User: What surface does this nanobody cover on its target, the molybdopterin synthase sulfur carrier subunit from a Euryarchaeota archaeon?

Target: MAEQNARVSVSVVAFGPLKDEIAQNQIVILDNNSTIEHLIRILKIEKWLDQGLTVALNGNRCELSSMLEDGDEVALLPPVSGG

Starting nanobody: QVQLQESGGGLVQAGGSLRLSCAASGGTSSIEFMAWFRQAPGKAREFAAGILVSRPLTDYEDSVKGRFTISRDNAKNTMYLQMNSLKPEDTAVYYCAATRKGEVITSTAEETYAYWGKGTQVTVSS

Advisor: It covers the target strand around I27, V28 and I29, along with nearby R7, D70 and the helix residue I42. The binder's CDR3 pairs with that strand through backbone hydrogen bonds, while CDR1 and CDR2 add nonpolar contacts and salt bridges. Numbering is sequential along each chain, with no antibody scheme. All structures and outcomes here are computed, and confirming them would take experiments.

User: In CDR3, T106 rests against target V28. What does T106M do?

Advisor: Predicted binding is greatly reduced, and the nanobody has no reliable modelled placement. A long, flexible side chain may suit this strand-pairing segment less than compact, branched threonine. The start remains the running best.

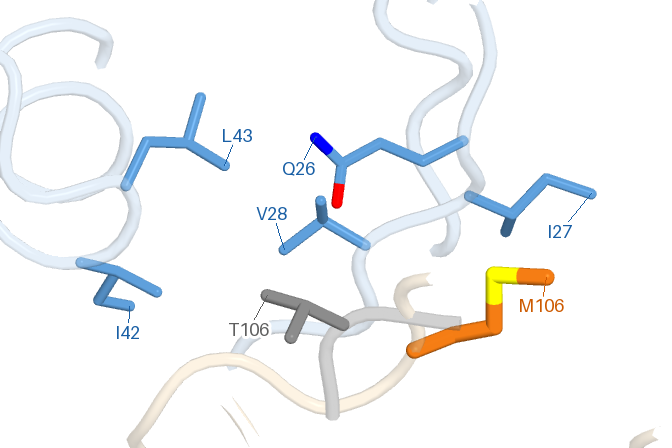
T106M near target V28 and I42, with the old side chain gray, the new one orange and target residues blue. Throughout, dashed lines are the polar contacts of just the one model drawn; the text counts only contacts that most of the models share.

User: What about T112S, at a CDR3 position with no lasting target contact?

Advisor: It is expected to enhance affinity and becomes the running best. Serine makes no stable contact either, although binder L52 now meets target S9. Any effect is presumably indirect.

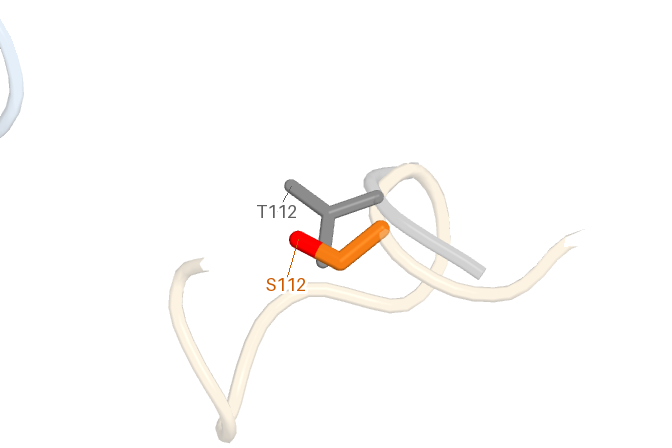
T112S, with no target residue near enough to draw.

User: R55 in CDR2 forms a salt bridge with target D70, and V104 in CDR3 touches target I42. How does R55Q/V104Y fare?

Advisor: This variant is expected to be a weaker binder and is dropped. Y104 still touches I42, but the salt bridge becomes a hydrogen bond and binder L52 leaves target S9. The lost charge may matter, though this pair cannot separate the substitutions.

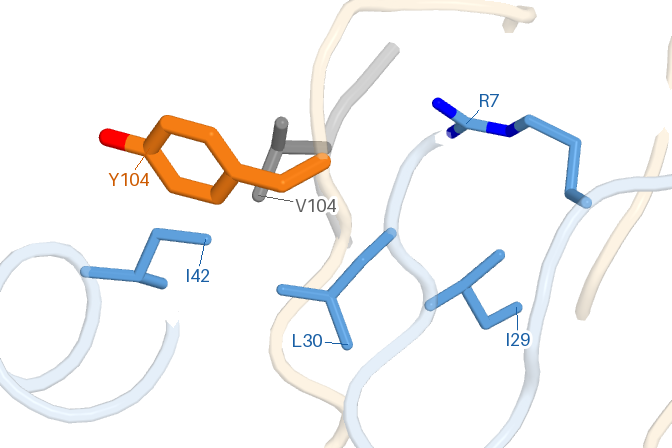
V104Y beside target I29, L30 and I42.

User: L52 in CDR2 lies against target S9 and I29. What happens with L52G?

Advisor: It is predicted to weaken binding. Glycine holds neither contact, and although binder L57 gains contact with S9 and R55 settles against target D70, these apparently do not replace leucine's nonpolar bulk. L52 stays.

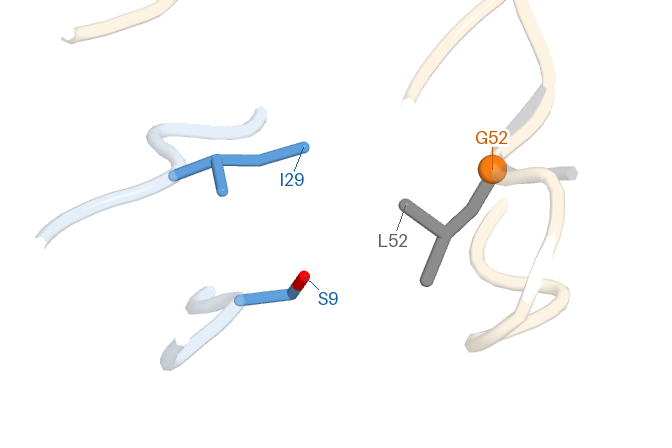
L52G beside target S9 and I29.

User: And R55Q alone, at the salt bridge to target D70?

Advisor: Predicted binding is reduced. Glutamine hydrogen-bonds to D70, and binder L52 again loses target S9. A neutral amide seems a poorer partner for the carboxylate than arginine, which is retained. This could also account for the result of R55Q/V104Y.

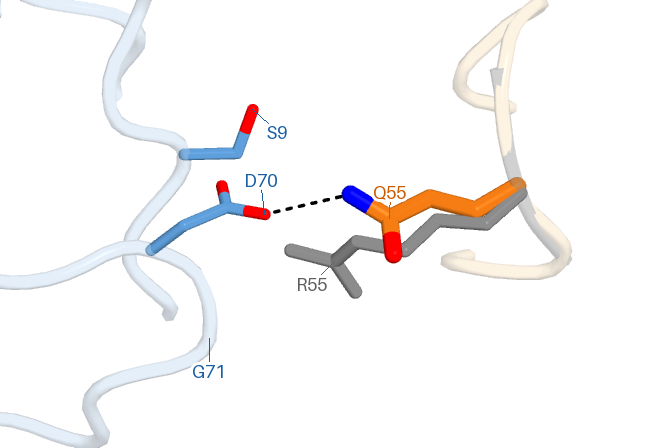
R55Q near target S9, D70 and G71.

User: S107 in CDR3 sits against target I27, pairs with it backbone to backbone, and adds a side-chain hydrogen bond to its main chain. What does S107V do?

Advisor: It is expected to reduce affinity sharply, and no dependable bound arrangement emerges. Valine is bulkier and lacks the hydroxyl, so it probably fits poorly this close to the target backbone. Serine stays.

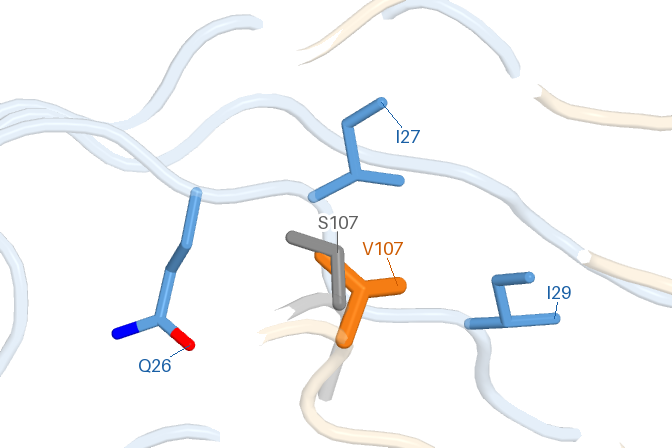
S107V beside target Q26, I27 and I29.

User: Also in CDR3, the backbone of E103 hydrogen-bonds to target R7, while T108 touches target A23 and Q26. What about E103P/T108N?

Advisor: The pair is predicted to be harmful and is set aside. Both positions keep their contacts, which leaves the result unexplained. Proline's rigidity or the loss of a negative charge near R7 might contribute.

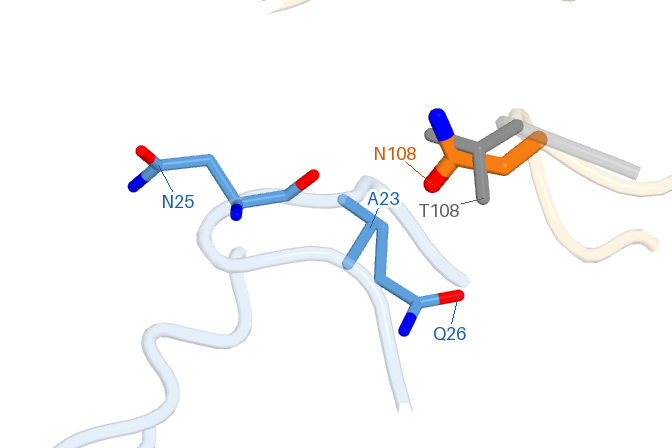
T108N near target A23, N25 and Q26.

User: How does V104Y/T108N do, changing the residues that meet target I42 and target A23 and Q26?

Advisor: Predicted binding is improved, and both substitutions join T112S in the running best. Y104 lies against I42, while N108 keeps A23 but lets go of Q26. The aromatic ring may cover I42 better than valine, but neither substitution can take the credit alone.

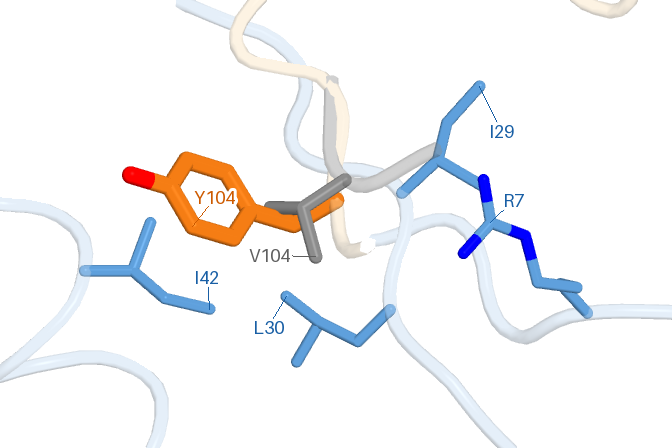
V104Y with target R7, I29, L30 and I42.

User: L57 in CDR2 touches target I27, and I105 in CDR3 both touches target I29 and pairs with its backbone. What does L57R/I105L do?

Advisor: This variant is expected to be a much weaker binder and is not kept. R57 trades I27 for hydrogen bonds to target S9 and S11, L105 retains the I29 contacts, and binder D59 loses target N25. The new polar bonds may not repay the lost nonpolar contact, though the altered branching at 105 could also be costly.

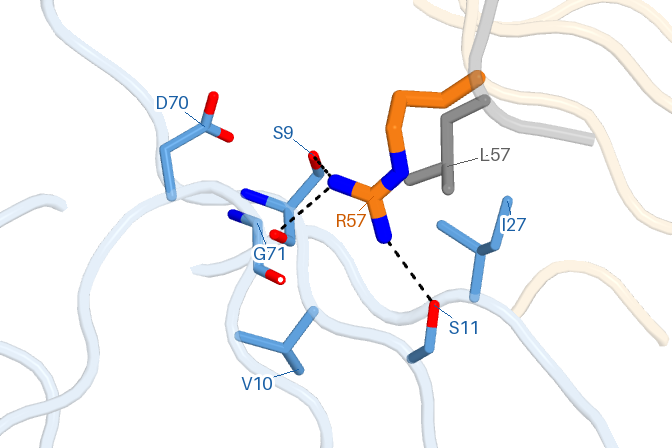
L57R near target S9, S11 and I27.

User: What if I105A shortens that side chain lying on target I29?

Advisor: That is predicted to weaken binding, so I105 stays. Alanine keeps the backbone pairing and still touches I29, while binder R55 gains a hydrogen bond to the target S9 backbone and binder K101 meets target R7. A lone methyl group probably buries less of I29.

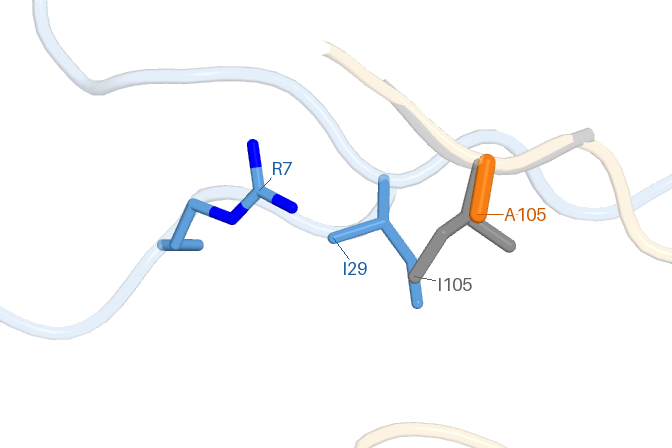
I105A beside target R7 and I29.

User: How does T106Y change things at the contact with target V28?

Advisor: It is predicted to be very harmful. Tyrosine leaves V28 to touch target L43 and hydrogen-bond to the I42 backbone. Binder Y104 also reaches target L30, and R55 and N108 bond to the backbone of target S9 and N25. Despite these additions, fitting the large ring may strain the paired segment. The variant is dropped.

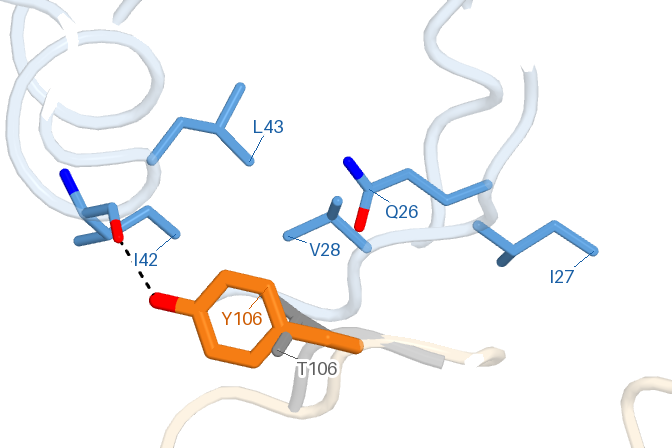
T106Y near target V28, I42 and L43.

User: D59 in CDR2 lies along target N25, Q26 and I27. What about D59Q?

Advisor: Predicted binding is essentially unchanged, and the running best keeps D59. Glutamine hydrogen-bonds to the backbone of N25 and I27 and touches Q26 and I27. Those bonds may only offset the cost of shedding water and ordering a longer side chain.

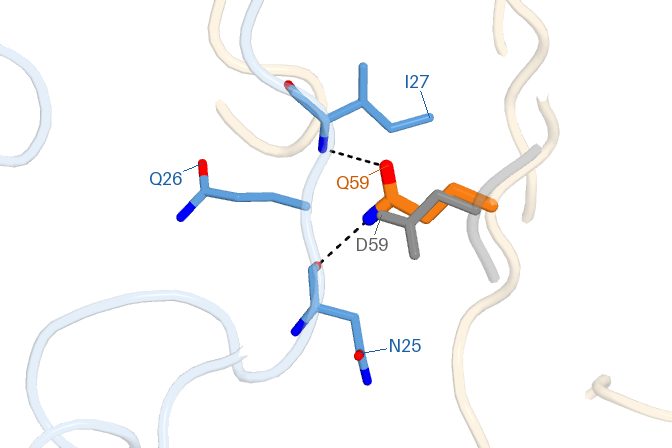
D59Q along target N25, Q26 and I27.

User: Binder Y104 rests on target I42. What does Y104R do?

Advisor: It is expected to reduce affinity greatly, so tyrosine stays. Arginine still reaches I42, but binder E32 loses target I29 and the backbone of binder G102 loses a hydrogen bond to target R7. A positive charge probably suits neither nonpolar I42 nor nearby R7.

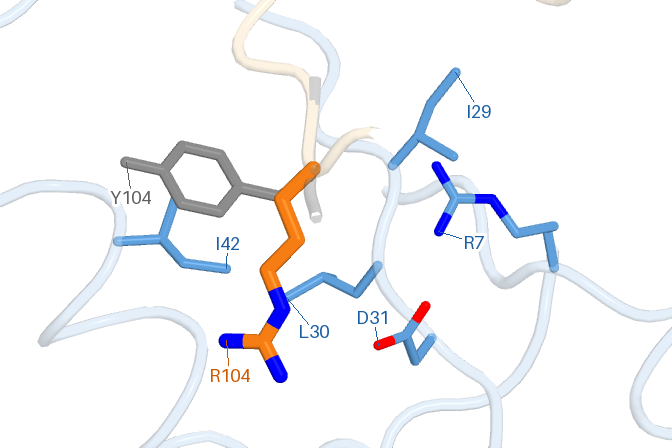
Y104R near target R7, D31 and I42.

User: And Y104N, at the same I42 contact?

Advisor: Predicted binding is reduced, and Y104 is retained. Asparagine touches I42 and binder E32 gains close contact with target R7, but the bond from G102 to R7 is again lost. A small polar amide likely covers this patch less well than a ring.

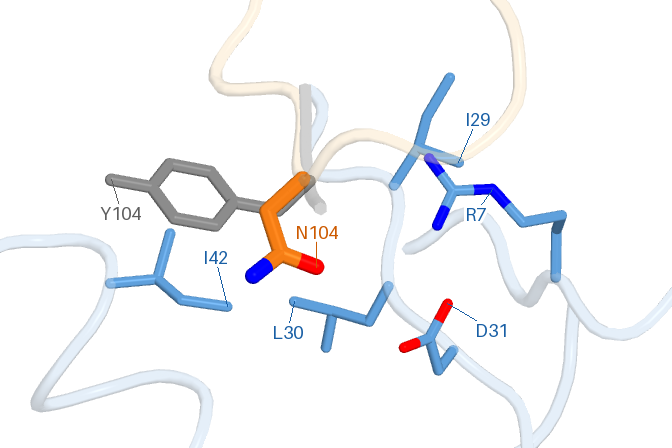
Y104N near target R7, L30 and I42.

User: F33 in CDR1 covers target I27 and I29, and binder I105 pairs with and touches I29. How does F33L/I105L fare?

Advisor: The pair is predicted to weaken binding and is not carried forward. Both leucines preserve the old contacts, and binder R55 adds hydrogen bonds to target S9. The contacts do not explain the decline; a poorer shape match at either position is possible.

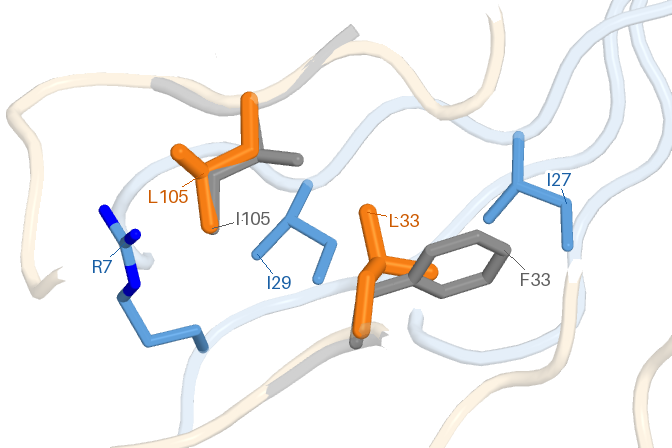
F33L/I105L with target R7, I27 and I29.

User: What does T106I do where threonine meets target V28?

Advisor: This variant is expected to be a stronger binder and becomes the running best. I106 contacts target I42 in place of V28, while binder D59 and N108 lose target N25 and A23, respectively. Like threonine, and unlike methionine or tyrosine, isoleucine branches at its beta carbon. That may preserve the extended backbone while offering I42 a nonpolar partner.

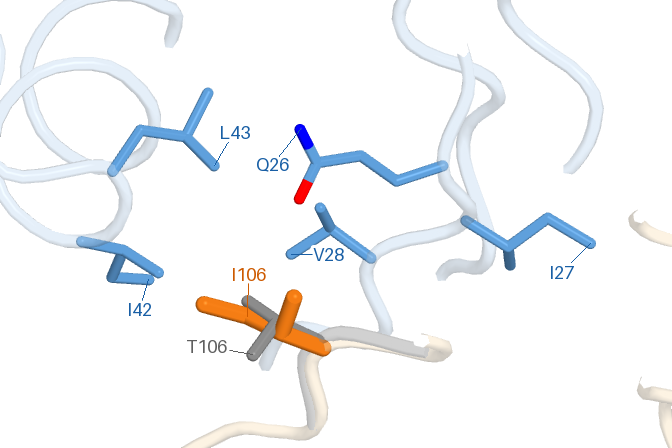
T106I near target V28, I42 and L43.

User: With I106 in place, what does Y104R do at its contact with target I42?

Advisor: Predicted binding is again greatly reduced, and tyrosine stays. Arginine keeps the I42 contact, so the contacts alone give no explanation. The repeat supports the inference that this site disfavors a positive charge.

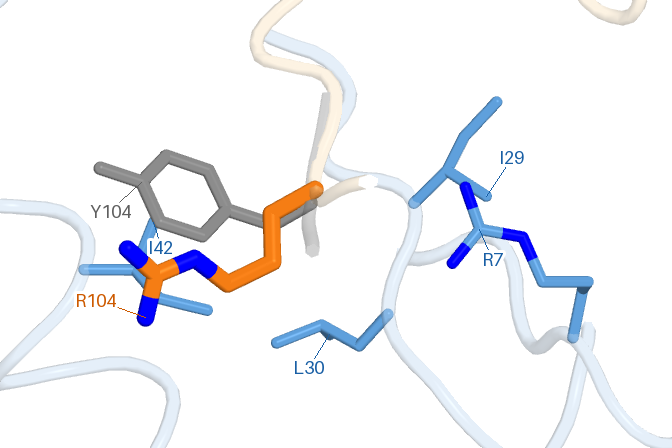
Y104R beside target R7, L30 and I42.

User: Binder R55 pairs with target D70, and the E103 backbone bonds to target R7. What about R55Q/E103I?

Advisor: It is predicted to weaken binding severely and is discarded. Q55 leaves D70 to lie against R7 and bond to its backbone, while I103 keeps its own bond to R7. Binder E32 loses target I29, and L52 loses both S9 and I29. Removing both charges may shift the binder, although the share due to E103I is not isolated.

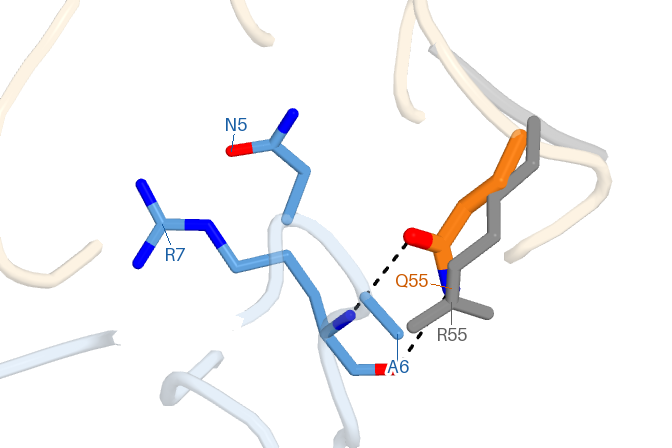
R55Q near target N5, A6 and R7, with the old binder laid onto the new pose.

User: What does S107M do, where serine touches and hydrogen-bonds to target I27?

Advisor: It is predicted to be very harmful, and the binder cannot be placed with confidence. As with valine, added bulk and a missing hydroxyl are the likely causes. S107 stays.

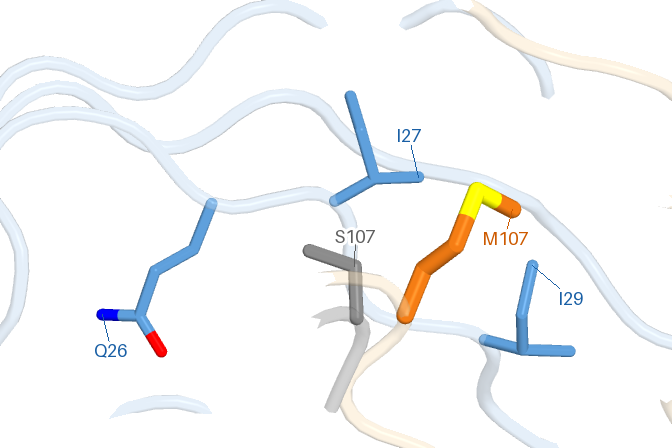
S107M beside target Q26, I27 and I29.

User: Which design is best overall, and what does this target want from a binder?

Advisor: The best carries V104Y/T106I/T108N/T112S. Its predicted binding is greatly improved over the start, and its interface is modelled with confidence.

Final nanobody: QVQLQESGGGLVQAGGSLRLSCAASGGTSSIEFMAWFRQAPGKAREFAAGILVSRPLTDYEDSVKGRFTISRDNAKNTMYLQMNSLKPEDTAVYYCAATRKGEYIISNAEESYAYWGKGTQVTVSS

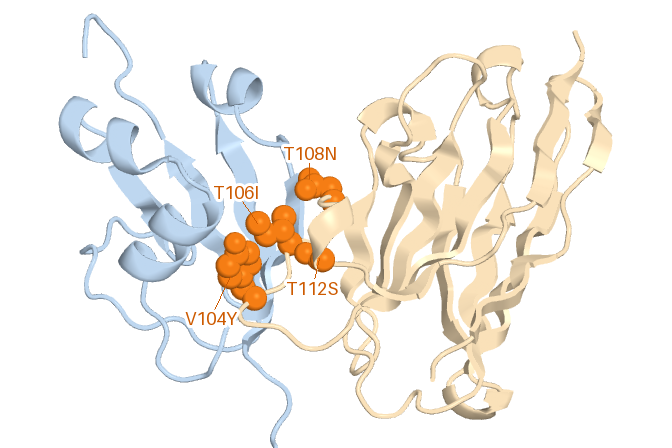
The whole final complex, with the target pale blue, the binder pale orange and side chains that differ from the start as orange spheres.

The predictions favor a CDR3 that pairs with the target strand, with binder I105 against target I29 and a small, hydroxyl-bearing S107 against target I27. They favor tyrosine at binder position 104 and a beta-branched residue at 106, preferably isoleucine, both meeting target I42. Around this core, nonpolar binder residues F33, L52 and L57 cover target I27 and I29, while binder E32 and R55 supply opposite charges for target R7 and D70. Binder position 59 accepts aspartate or glutamine, and N108 and S112 are carried without lasting target contacts.

The predictions disfavor larger side chains at 107, methionine or tyrosine at 106, arginine or asparagine at 104, trimming L52 or I105, and neutralizing R55. Extra hydrogen bonds alone do not promise better predicted binding; side-chain shape along the paired strand appears to matter more.